# Refining an antibody Fv against a cupin

The target is a cupin from Pseudomonadota: MSKSLASKSFTNPDVLKEPDKTHSASVDLGVATATKLVLQPGWKWSECVKPLVGGHSCQAAHVGVVIQGSMTVAHDDGSEITVHAGDAYTFAPGHDGWVNGDIEFIGYEVTVSAKNFGAWSTANT

The starting Fv, numbered sequentially along each chain: VH: QVQLVQSGAEVKKPGASVKVSCKASGYTFTKHLMNWMRQAPGQGLEWMGWINPKNGSTKYADKFQGRVTFTLDTSISTAYMELSRLRSDDTAVYYCARSVDDGTELAYWGQGTLVTVSS VL: DVVMTQSPLSLPVTLGQPASISCRSSQSLVDIFGATTLHWYLQKPGQSPQLLIYKASNRDSGVPDRFSGSGSGTDFTLKISRVEAEDVGVYYCMQDLNLTATFGQGTKLEIK

This is the structural model for those sequences.
């Protein structure tokens, strides 16, 4: 049943999560999970997500790309960056983030879960 | 409220197939992934995969890829697991389980279905 | 894939005494929201597994407060403050990061 080629629409996700001001649509592609994030103006992780998951700061590691809008991320180590449409990003665990301005933030994140993912995998090559 | 009721025990010969049903009630069937697990006698729990009742998407654990098929009949809120080319080490209790709300933390379990594979 | 390792695999305990079960993952179990995707189950003899703790530290409805979960990242602990006879069974940790589930090997708790 494993397919060599797969596609899914984020308008029909396998998992949809919508904390306050958040639209997170995830699709399972077999060797990877892709997530489309749409975050409303006024979104801040410490206000919209922290009440549900707890902790001082977000402990997720992020790798993604920005399609629309802008977000500022502040790390517990005191550093801060702002990302804009067209940027790729990584956020180390231990951060808070918030959408800038009045434009929705739209971004995509991909997490590879397969040990031997074809041309993409470097494990056991 | 939430209830998952599985079909009865099965006895099969090696090389046959088995199809286990899981009828759901007490919630909107299409809103949650349905997971399948098994447990061989005296052994631990083993995840087999899930089916998304909203769109029919499936994910199978690597060990079962190519032998297991998950299907649905949404008109009766029922999920099915079919395991083919049975071997004696497929003897196990098979479970369906549903997540809590937004995750796969498997809060609601069926009663289990014993499948015995013997010659 | 994520490997889940429980210890101990066998846990004899005197009634009324505390018990502690460790679960370790081969990688971080934090999802994109920062939630810890680690859960604990109890399978009593002859029964289906039942959820005890979800997202590392949250008790499921109806679970006695003598059960607590802790840990983050890769190291997790289930504690029972005072073991009762009804706590006998096999305890499993399970991770479900990236829509893929893995159970630990199980810890059999027995009254000695």
């Amino acid at each position: 049943m494993s397919k060599s080629l797969a596609s899914k629409s984020f308008t029909n996700p396998d998992v949809l999560k919508e904390p306050d001001k958040t639209h997170s649509a995830s699709v399972d592609l077999g060797v990877a999970t892709a997530t489309k994030l749409v975050l409303q103006p006024g979104w801040k992780w410490s206000e919209c997500v922290k009440p549900l998951v707890g902790g001082h700061s977000c402990q997720a590691a992020h790798v993604g790309v920005v399609i629309q809008g802008s977000m500022t991320v502040a790390h517990d180590d005191g550093s801060e960056i702002t990302v804009h449409a067209g940027d790729a990003y990584t956020f180390a665990p231990g951060h808070d983030g918030w959408v800038n301005g009045d434009i929705e933030f739209i971004g995509y994140e991909v997490t590879v879960s397969a040990k031997n993912f074809g041309a993409w995998s470097t494990a056991n090559t | 409220q939430v209830q998952l009721v599985q079909s009865g025990a099965e006895v099969k010969k090696p090389g046959a197939s088995v199809k286990v049903s899981c009828k759901a009630s007490g919630y909107t069937f299409t809103k949650h992934l349905m997971n399948w697990m098994r447990q061989a006698p005296g052994q631990g729990l083993e995840w087999m995969g899930w089916i998304n009742p909203k769109n029919g998407s499936t994910k199978y654990a690597d060990k079962f890829q190519g032998r297991v098929t998950f299907t649905l009949d949404t008109s009766i809120s029922t999920a099915y697991m079919e395991l083919s080319r049975l071997r004696s080490d497929d003897t196990a209790v098979y479970y369906c389980a549903r997540s809590v709300d937004d995750g796969t933390e498997l809060a609601y379990w069926g009663q289990g279905t014993l499948v015995t594979v013997s010659s | 894939d994520v490997v889940m390792t429980q210890s101990p695999l066998s846990l004899p305990v005197t009634l009324g005494q505390p018990a502690s079960i460790s679960c370790r993952s081969s990688q971080s179990l934090v999802d994109i929201f920062g939630a810890t995707t680690l859960h604990w189950y109890l399978q009593k003899p002859g029964q289906s597994p039942q959820l005890l703790i979800y997202k590392a530290s949250n008790r499921d409805s109806g679970v006695p407060d003598r059960f607590s979960g802790s840990g983050s990242g890769t190291d997790f602990t289930l504690k029972i403050s005072r073991v009762e006879a009804e706590d006998v069974g096999v305890y499993y940790c399970m991770q479900d990061l990236n829509l893929t589930a893995t159970f630990g090997q199980g810890t059999k708790l027995e009254i000695k």

All structures and binding outcomes here are computed, and none has been checked by experiment.

## 1. VL D31E

Q: What does a longer acid in CDR-L1, VL D31E, do?

A: Predicted binding is about the same, so the parent stays. Aspartate and glutamate both form a salt bridge with target K17, which suggests that this pairing tolerates an extra methylene.

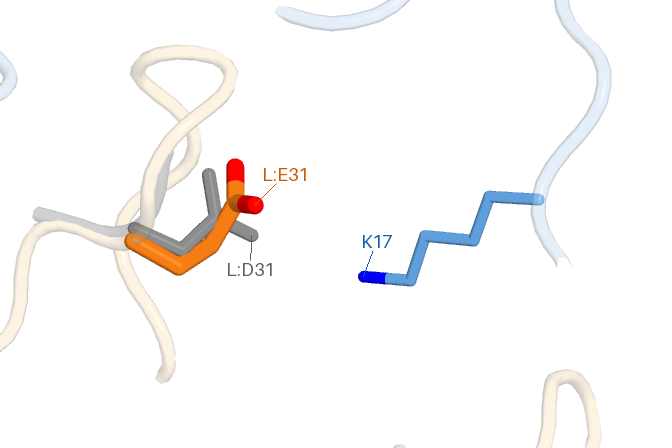
VL D31E beside target K17, with the old side chain in gray, the new one in orange and the target in blue. In every panel, a dashed line is a polar contact in that particular model; the description keeps to bonds found in a majority of the models.

## 2. VL I32M

Q: How does VL I32M fare, trading a branched side chain in CDR-L1 for a flexible one?

A: It comes out level in the prediction and is not kept. Methionine preserves the packing on target T35 and the backbone hydrogen bond to target H62. It also reaches target L37, but VL F33 loses its contact with target P19, and the two changes may cancel.

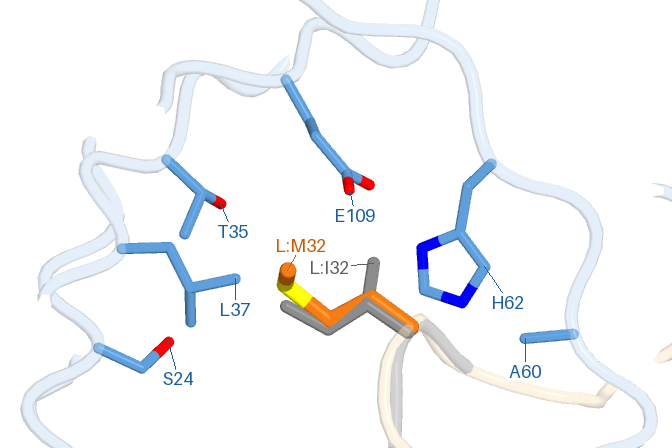
VL I32M among target S24, T35, L37, A60, H62 and E109.

## 3. VL L99M

Q: What about methionine in CDR-L3, with VL L99M?

A: This mutation is expected to enhance affinity, and the variant becomes the parent. Leucine rests only on target V15. Methionine keeps that contact and extends across target S26, V27, D28 and T33. Its long, unbranched side chain probably follows the surface of these strands more closely than a forked leucine can.

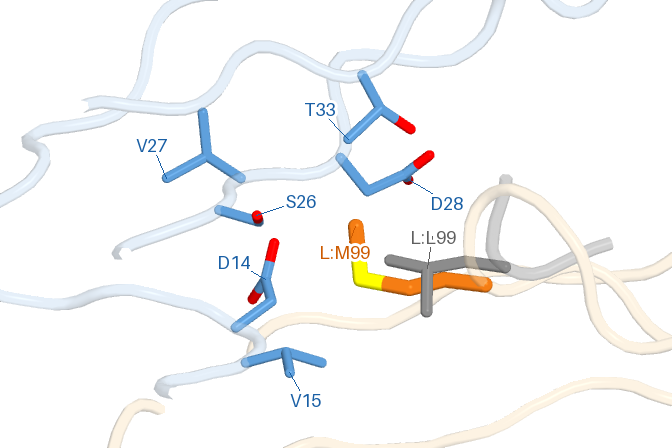
VL L99M with target D14, V15, S26, V27, D28 and T33.

## 4. VL D31Y + N98D

Q: What happens when VL D31Y + N98D removes an acid from CDR-L1 and adds one to CDR-L3?

A: The variant is predicted to bind far worse and is dropped. In the parent, VL D31 pairs with target K17 and VL N98 lies against target T111. The variant cannot be placed reliably on the target, so its contacts are unknown. Losing a salt bridge, fitting in a ring or burying a new charge could each be costly.

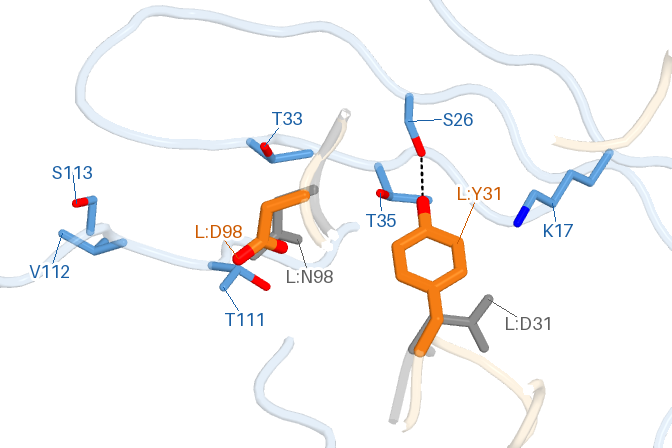
VL D31Y + N98D with target residues including K17, T35 and T111.

## 5. VH L33H + VL V30I

Q: Where does VH L33H + VL V30I, which changes the first CDR of each chain, leave the design?

A: It comes out ahead in the prediction, and both mutations carry forward. VH L33 only grazes target D14 and V15, whereas histidine forms a hydrogen bond to the backbone of target D14. Nearby, the hydrogen bonds of CDR-H2 rearrange and VH W50 loses its packing on target D28. VL I30 covers target Q59 and A60, as valine does. The histidine's new bond is a plausible source of the gain, but neither mutation is tested alone.

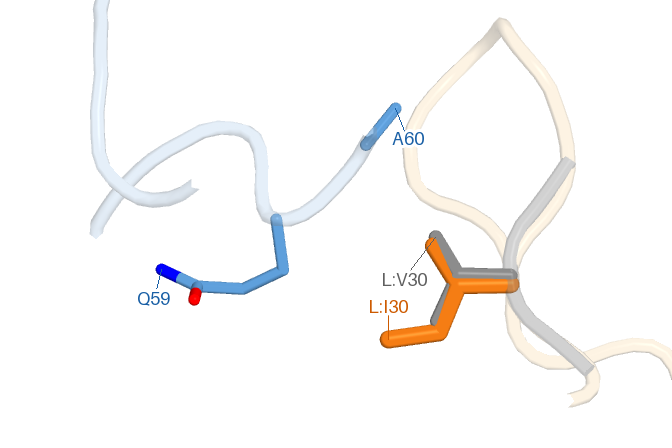
VL V30I next to target Q59 and A60.

## 6. VL I32R + A35H

Q: How do larger, polar side chains in CDR-L1, VL I32R + A35H, affect binding?

A: The pair is computed to be strongly unfavorable and is discarded. The contacts do not explain this. Arginine keeps the packing on target T35 and adds hydrogen bonds and a salt bridge with target E109, while histidine sits on target V53 as alanine does. Stripping water from these polar groups may cost more than the new bonds repay.

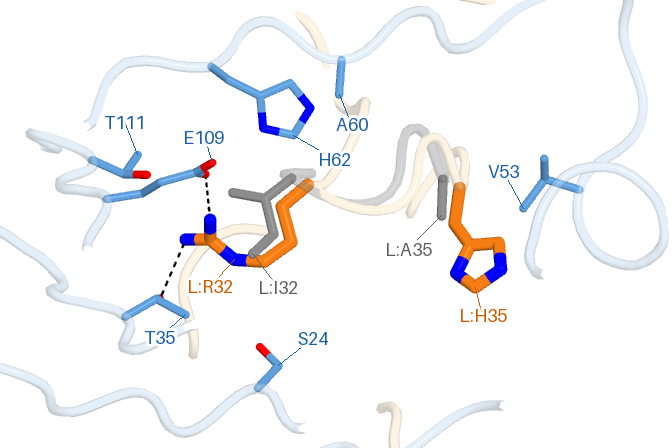
VL I32R + A35H with target residues including T35, V53, H62 and E109.

## 7. VH M34I

Q: What is the effect of VH M34I, a hydrophobic swap in CDR-H1?

A: Expected affinity is essentially unchanged, and methionine stays. Neither side chain makes a lasting contact with the target, as befits a position that usually faces the VH core.

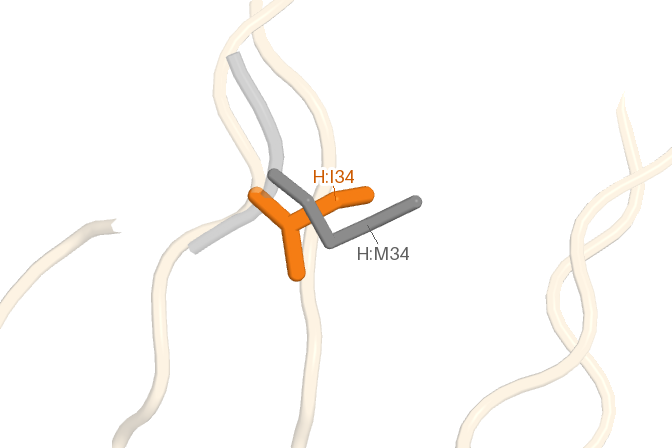
VH M34I, with no target residue close enough to be drawn.

## 8. VL I30H + K55Y

Q: What comes of placing rings in CDR-L1 and CDR-L2 with VL I30H + K55Y?

A: The change is expected to hurt, so the parent stands. Isoleucine at VL 30 covers target Q59 and A60, but histidine holds only the glutamine. VL 55 merely exchanges a glancing contact with target L52 for one with target K17. The lost packing seems the likelier cause, although this variant cannot separate the two.

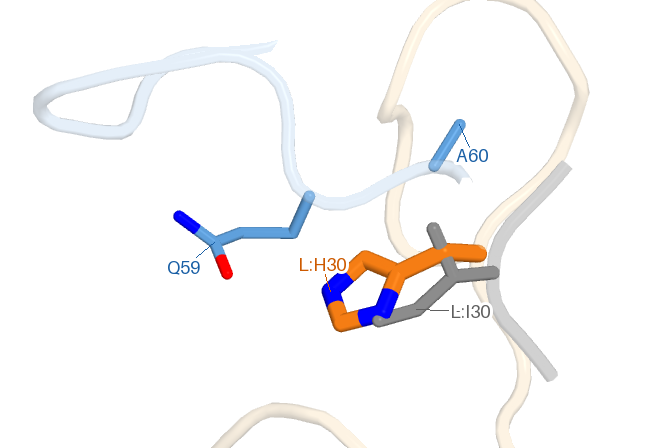
VL I30H beside target Q59 and A60.

## 9. VL S28T + D31K

Q: How does VL S28T + D31K, which reverses a charge in CDR-L1, turn out?

A: It falls far behind in the prediction and is not kept. VL 28 has no stable target contact as serine or threonine. In this parent VL D31 only brushes target A60, so a lost salt bridge is an unlikely explanation. The new lysine, however, puts a positive charge near target K17, and repulsion probably contributes.

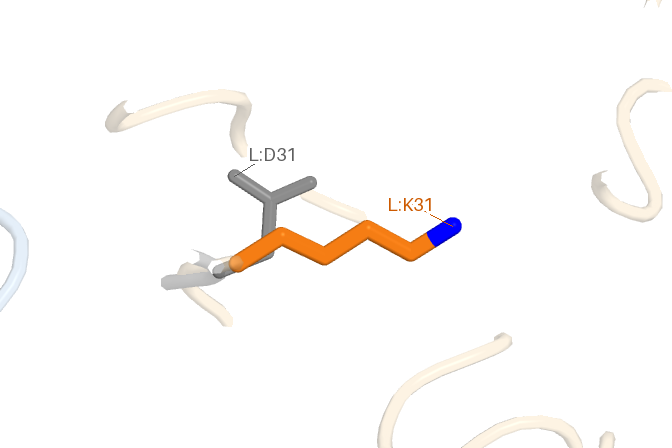
VL D31K, with no target residue within drawing range.

## 10. VH D102Y + VL M99N

Q: What if both third CDRs change, in VH D102Y + VL M99N?

A: This is expected to reduce affinity sharply, and both mutations are dropped. VH D102 contacts target V15 and hydrogen-bonds to the backbone of target L16, while tyrosine lies on target K17 and L52 instead. Asparagine at VL 99 keeps target V15 and bonds to target K17, but gives up methionine's packing on target D14, S26, V27 and D28. Given variant 3, that loss is the main suspect, though the tyrosine's share is unknown.

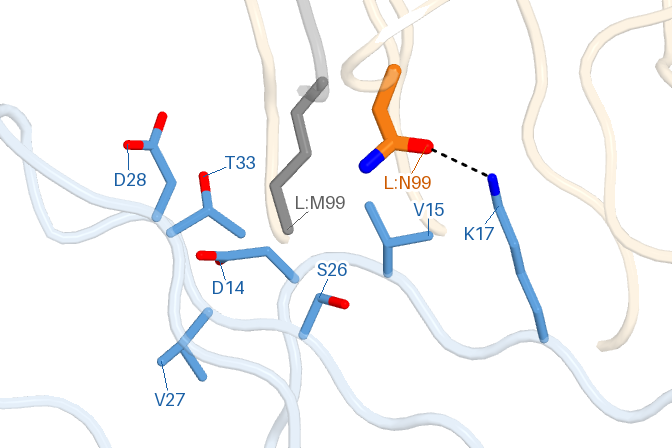
VL M99N with target residues including V15, K17, S26, V27 and D28.

## 11. VH T104N

Q: What does VH T104N, a polar exchange in CDR-H3, bring?

A: It is computed to be neutral, and the parent is retained. In this setting neither threonine nor asparagine engages the target consistently.

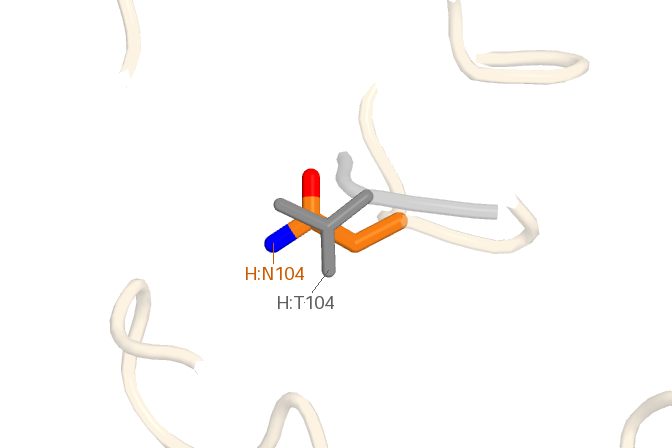
VH T104N, with no target residue near enough to appear.

## 12. VH D102F + T104N + VL D60A + T100S

Q: What follows when VH D102F + T104N in CDR-H3 joins VL D60A + T100S in CDR-L2 and CDR-L3?

A: The variant is predicted to bind better, and all four mutations enter the parent. Phenylalanine at VH 102 leaves the aspartate's partners, target V15 and L16, and settles against target K17, P19, L52 and V53. Those side chains, including the lysine's hydrocarbon stem, offer a largely nonpolar bed for a ring. VH N104, idle in variant 11, now hydrogen-bonds to target K17, perhaps because the loop sits differently. Neither VL position has a steady target contact before or after. The contacts point to CDR-H3, but no single mutation can take the credit.

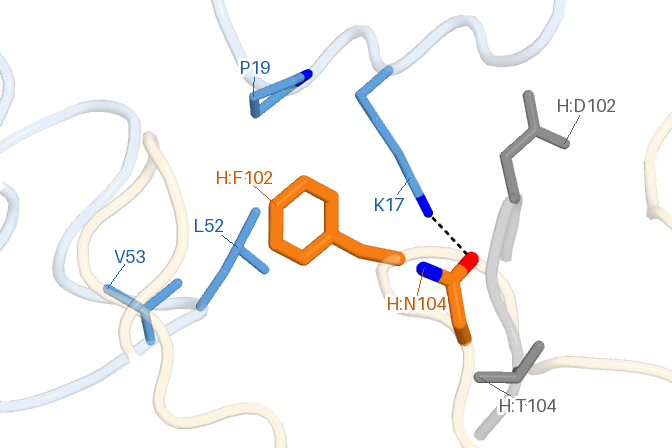
VH D102F + T104N with target K17, P19, L52 and V53, the old binder laid onto the new pose.

## 13. VH F102G + G103A + VL I32V + A35G

Q: How does the design respond to VH F102G + G103A in CDR-H3 together with VL I32V + A35G in CDR-L1?

A: The set is computed to be unfavorable and is left behind. Glycine at VH 102 loses the ring's packing, and VH 103 loses its backbone hydrogen bond to target K17. The shortened VL 32 and VL 35 no longer sit snugly on target T35 and V53, respectively. VH D101 gains a salt bridge with target K17, apparently too little to offset the looser fit.

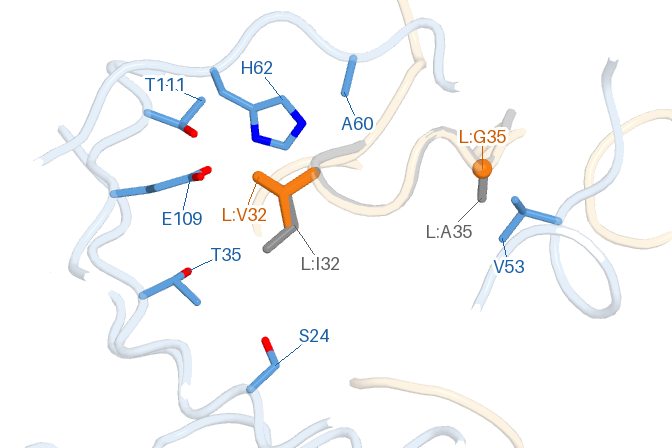
VL I32V + A35G with target residues including T35, V53, A60 and H62.

## 14. VH K59H + F102L + VL I30L + K55V

Q: What is the result of VH K59H + F102L + VL I30L + K55V, spread across four CDRs?

A: Predicted binding is far worse, and the parent stays. In CDR-H2, histidine at VH 59 forfeits the salt bridge with target D28. Leucine at VH 102 keeps target P19 and L52 and makes a backbone hydrogen bond to target K17, but no longer covers target V53. VL L30 loses target A60. Valine at VL 55 does reach target V53, and VL N58 bonds to the backbone of target L52, yet the combined losses seem to outweigh these gains.

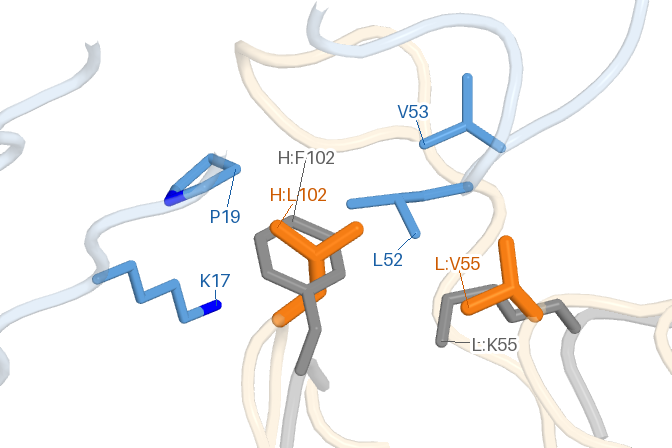
VH F102L + VL K55V with target K17, P19, L52 and V53.

## 15. VL I30N

Q: What does an amide do at this CDR-L1 position, in VL I30N?

A: It is expected to reduce affinity, so isoleucine remains. Asparagine contacts target Q59 but not target A60, just like histidine and leucine earlier, and this time the mutation stands alone. Valine and isoleucine cover both residues, suggesting that a hydrophobic side chain branched at the β-carbon has the shape for this loop.

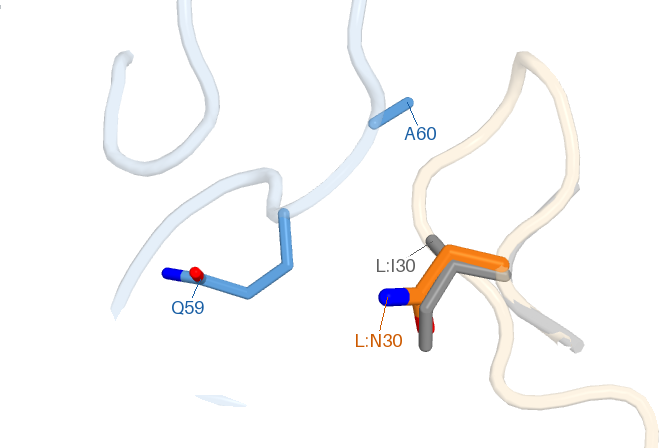
VL I30N beside target Q59 and A60.

## 16. VH W50K

Q: What happens when VH W50K replaces an aromatic ring in CDR-H2 with a positive charge?

A: The variant comes out far behind in the prediction and is rejected. Tryptophan lies across target D14 and V15. Lysine only skims the valine and forms no salt bridge with the aspartate. Contacts appear elsewhere, including a salt bridge from VL D31 to target K17, but they apparently cannot replace the broad face of the indole.

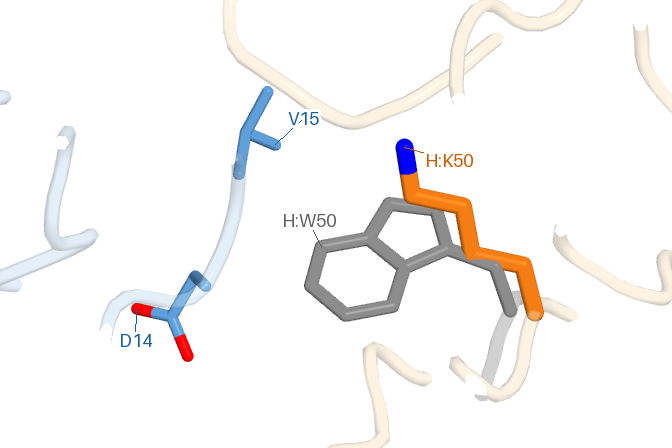
VH W50K with target D14 and V15.

## The resulting design and its lessons

The best design is variant 12, which carries VH L33H + D102F + T104N and VL V30I + D60A + L99M + T100S. It is predicted to bind far better than the starting Fv, and its interface is modelled with confidence.

Its sequence: VH: QVQLVQSGAEVKKPGASVKVSCKASGYTFTKHHMNWMRQAPGQGLEWMGWINPKNGSTKYADKFQGRVTFTLDTSISTAYMELSRLRSDDTAVYYCARSVDFGNELAYWGQGTLVTVSS VL: DVVMTQSPLSLPVTLGQPASISCRSSQSLIDIFGATTLHWYLQKPGQSPQLLIYKASNRASGVPDRFSGSGSGTDFTLKISRVEAEDVGVYYCMQDLNMSATFGQGTKLEIK

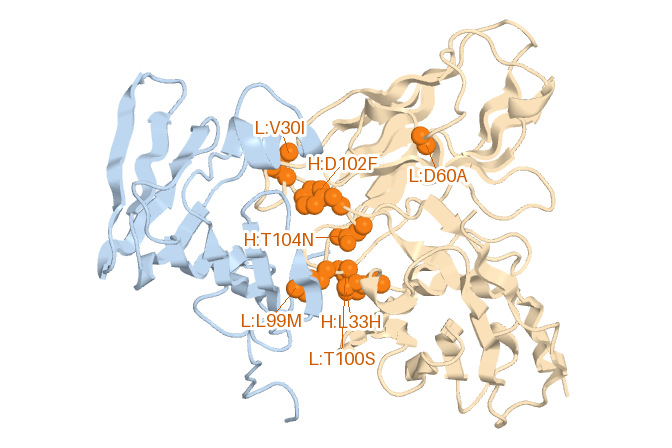
The whole final complex, with the target in pale blue, the binder in pale orange and the side chains that differ from the start as orange spheres.

The predictions favor well-fitted nonpolar packing on this cupin. That means a flexible methionine at VL 99 across target V15 and S26 to D28, tryptophan at VH 50 on target D14 and V15, and a β-branched hydrophobic residue at VL 30 on target Q59 and A60. Phenylalanine at VH 102, against target K17, P19, L52 and V53, also appears favored, though it is tested only in combination. VL I32 and A35 cover target T35 and V53, while VL F33, never varied, rests on target K17, S24 and V49.

Polar contacts surround this packing. VH H33, N52 and S57 hydrogen-bond to target D14, VH K59 pairs with target D28, and VH N104 and the backbone of VH G103 bond to target K17. Either acid serves at VL 31.

The predictions disfavor lysine at VH 50 and asparagine at VL 30. With less certainty, because the mutations come in groups, they also argue against lysine or tyrosine at VL 31, bulky polar residues at VL 32 and 35, a short polar residue at VL 99, loss of the VH K59 salt bridge, and trimming the side chains that do the packing.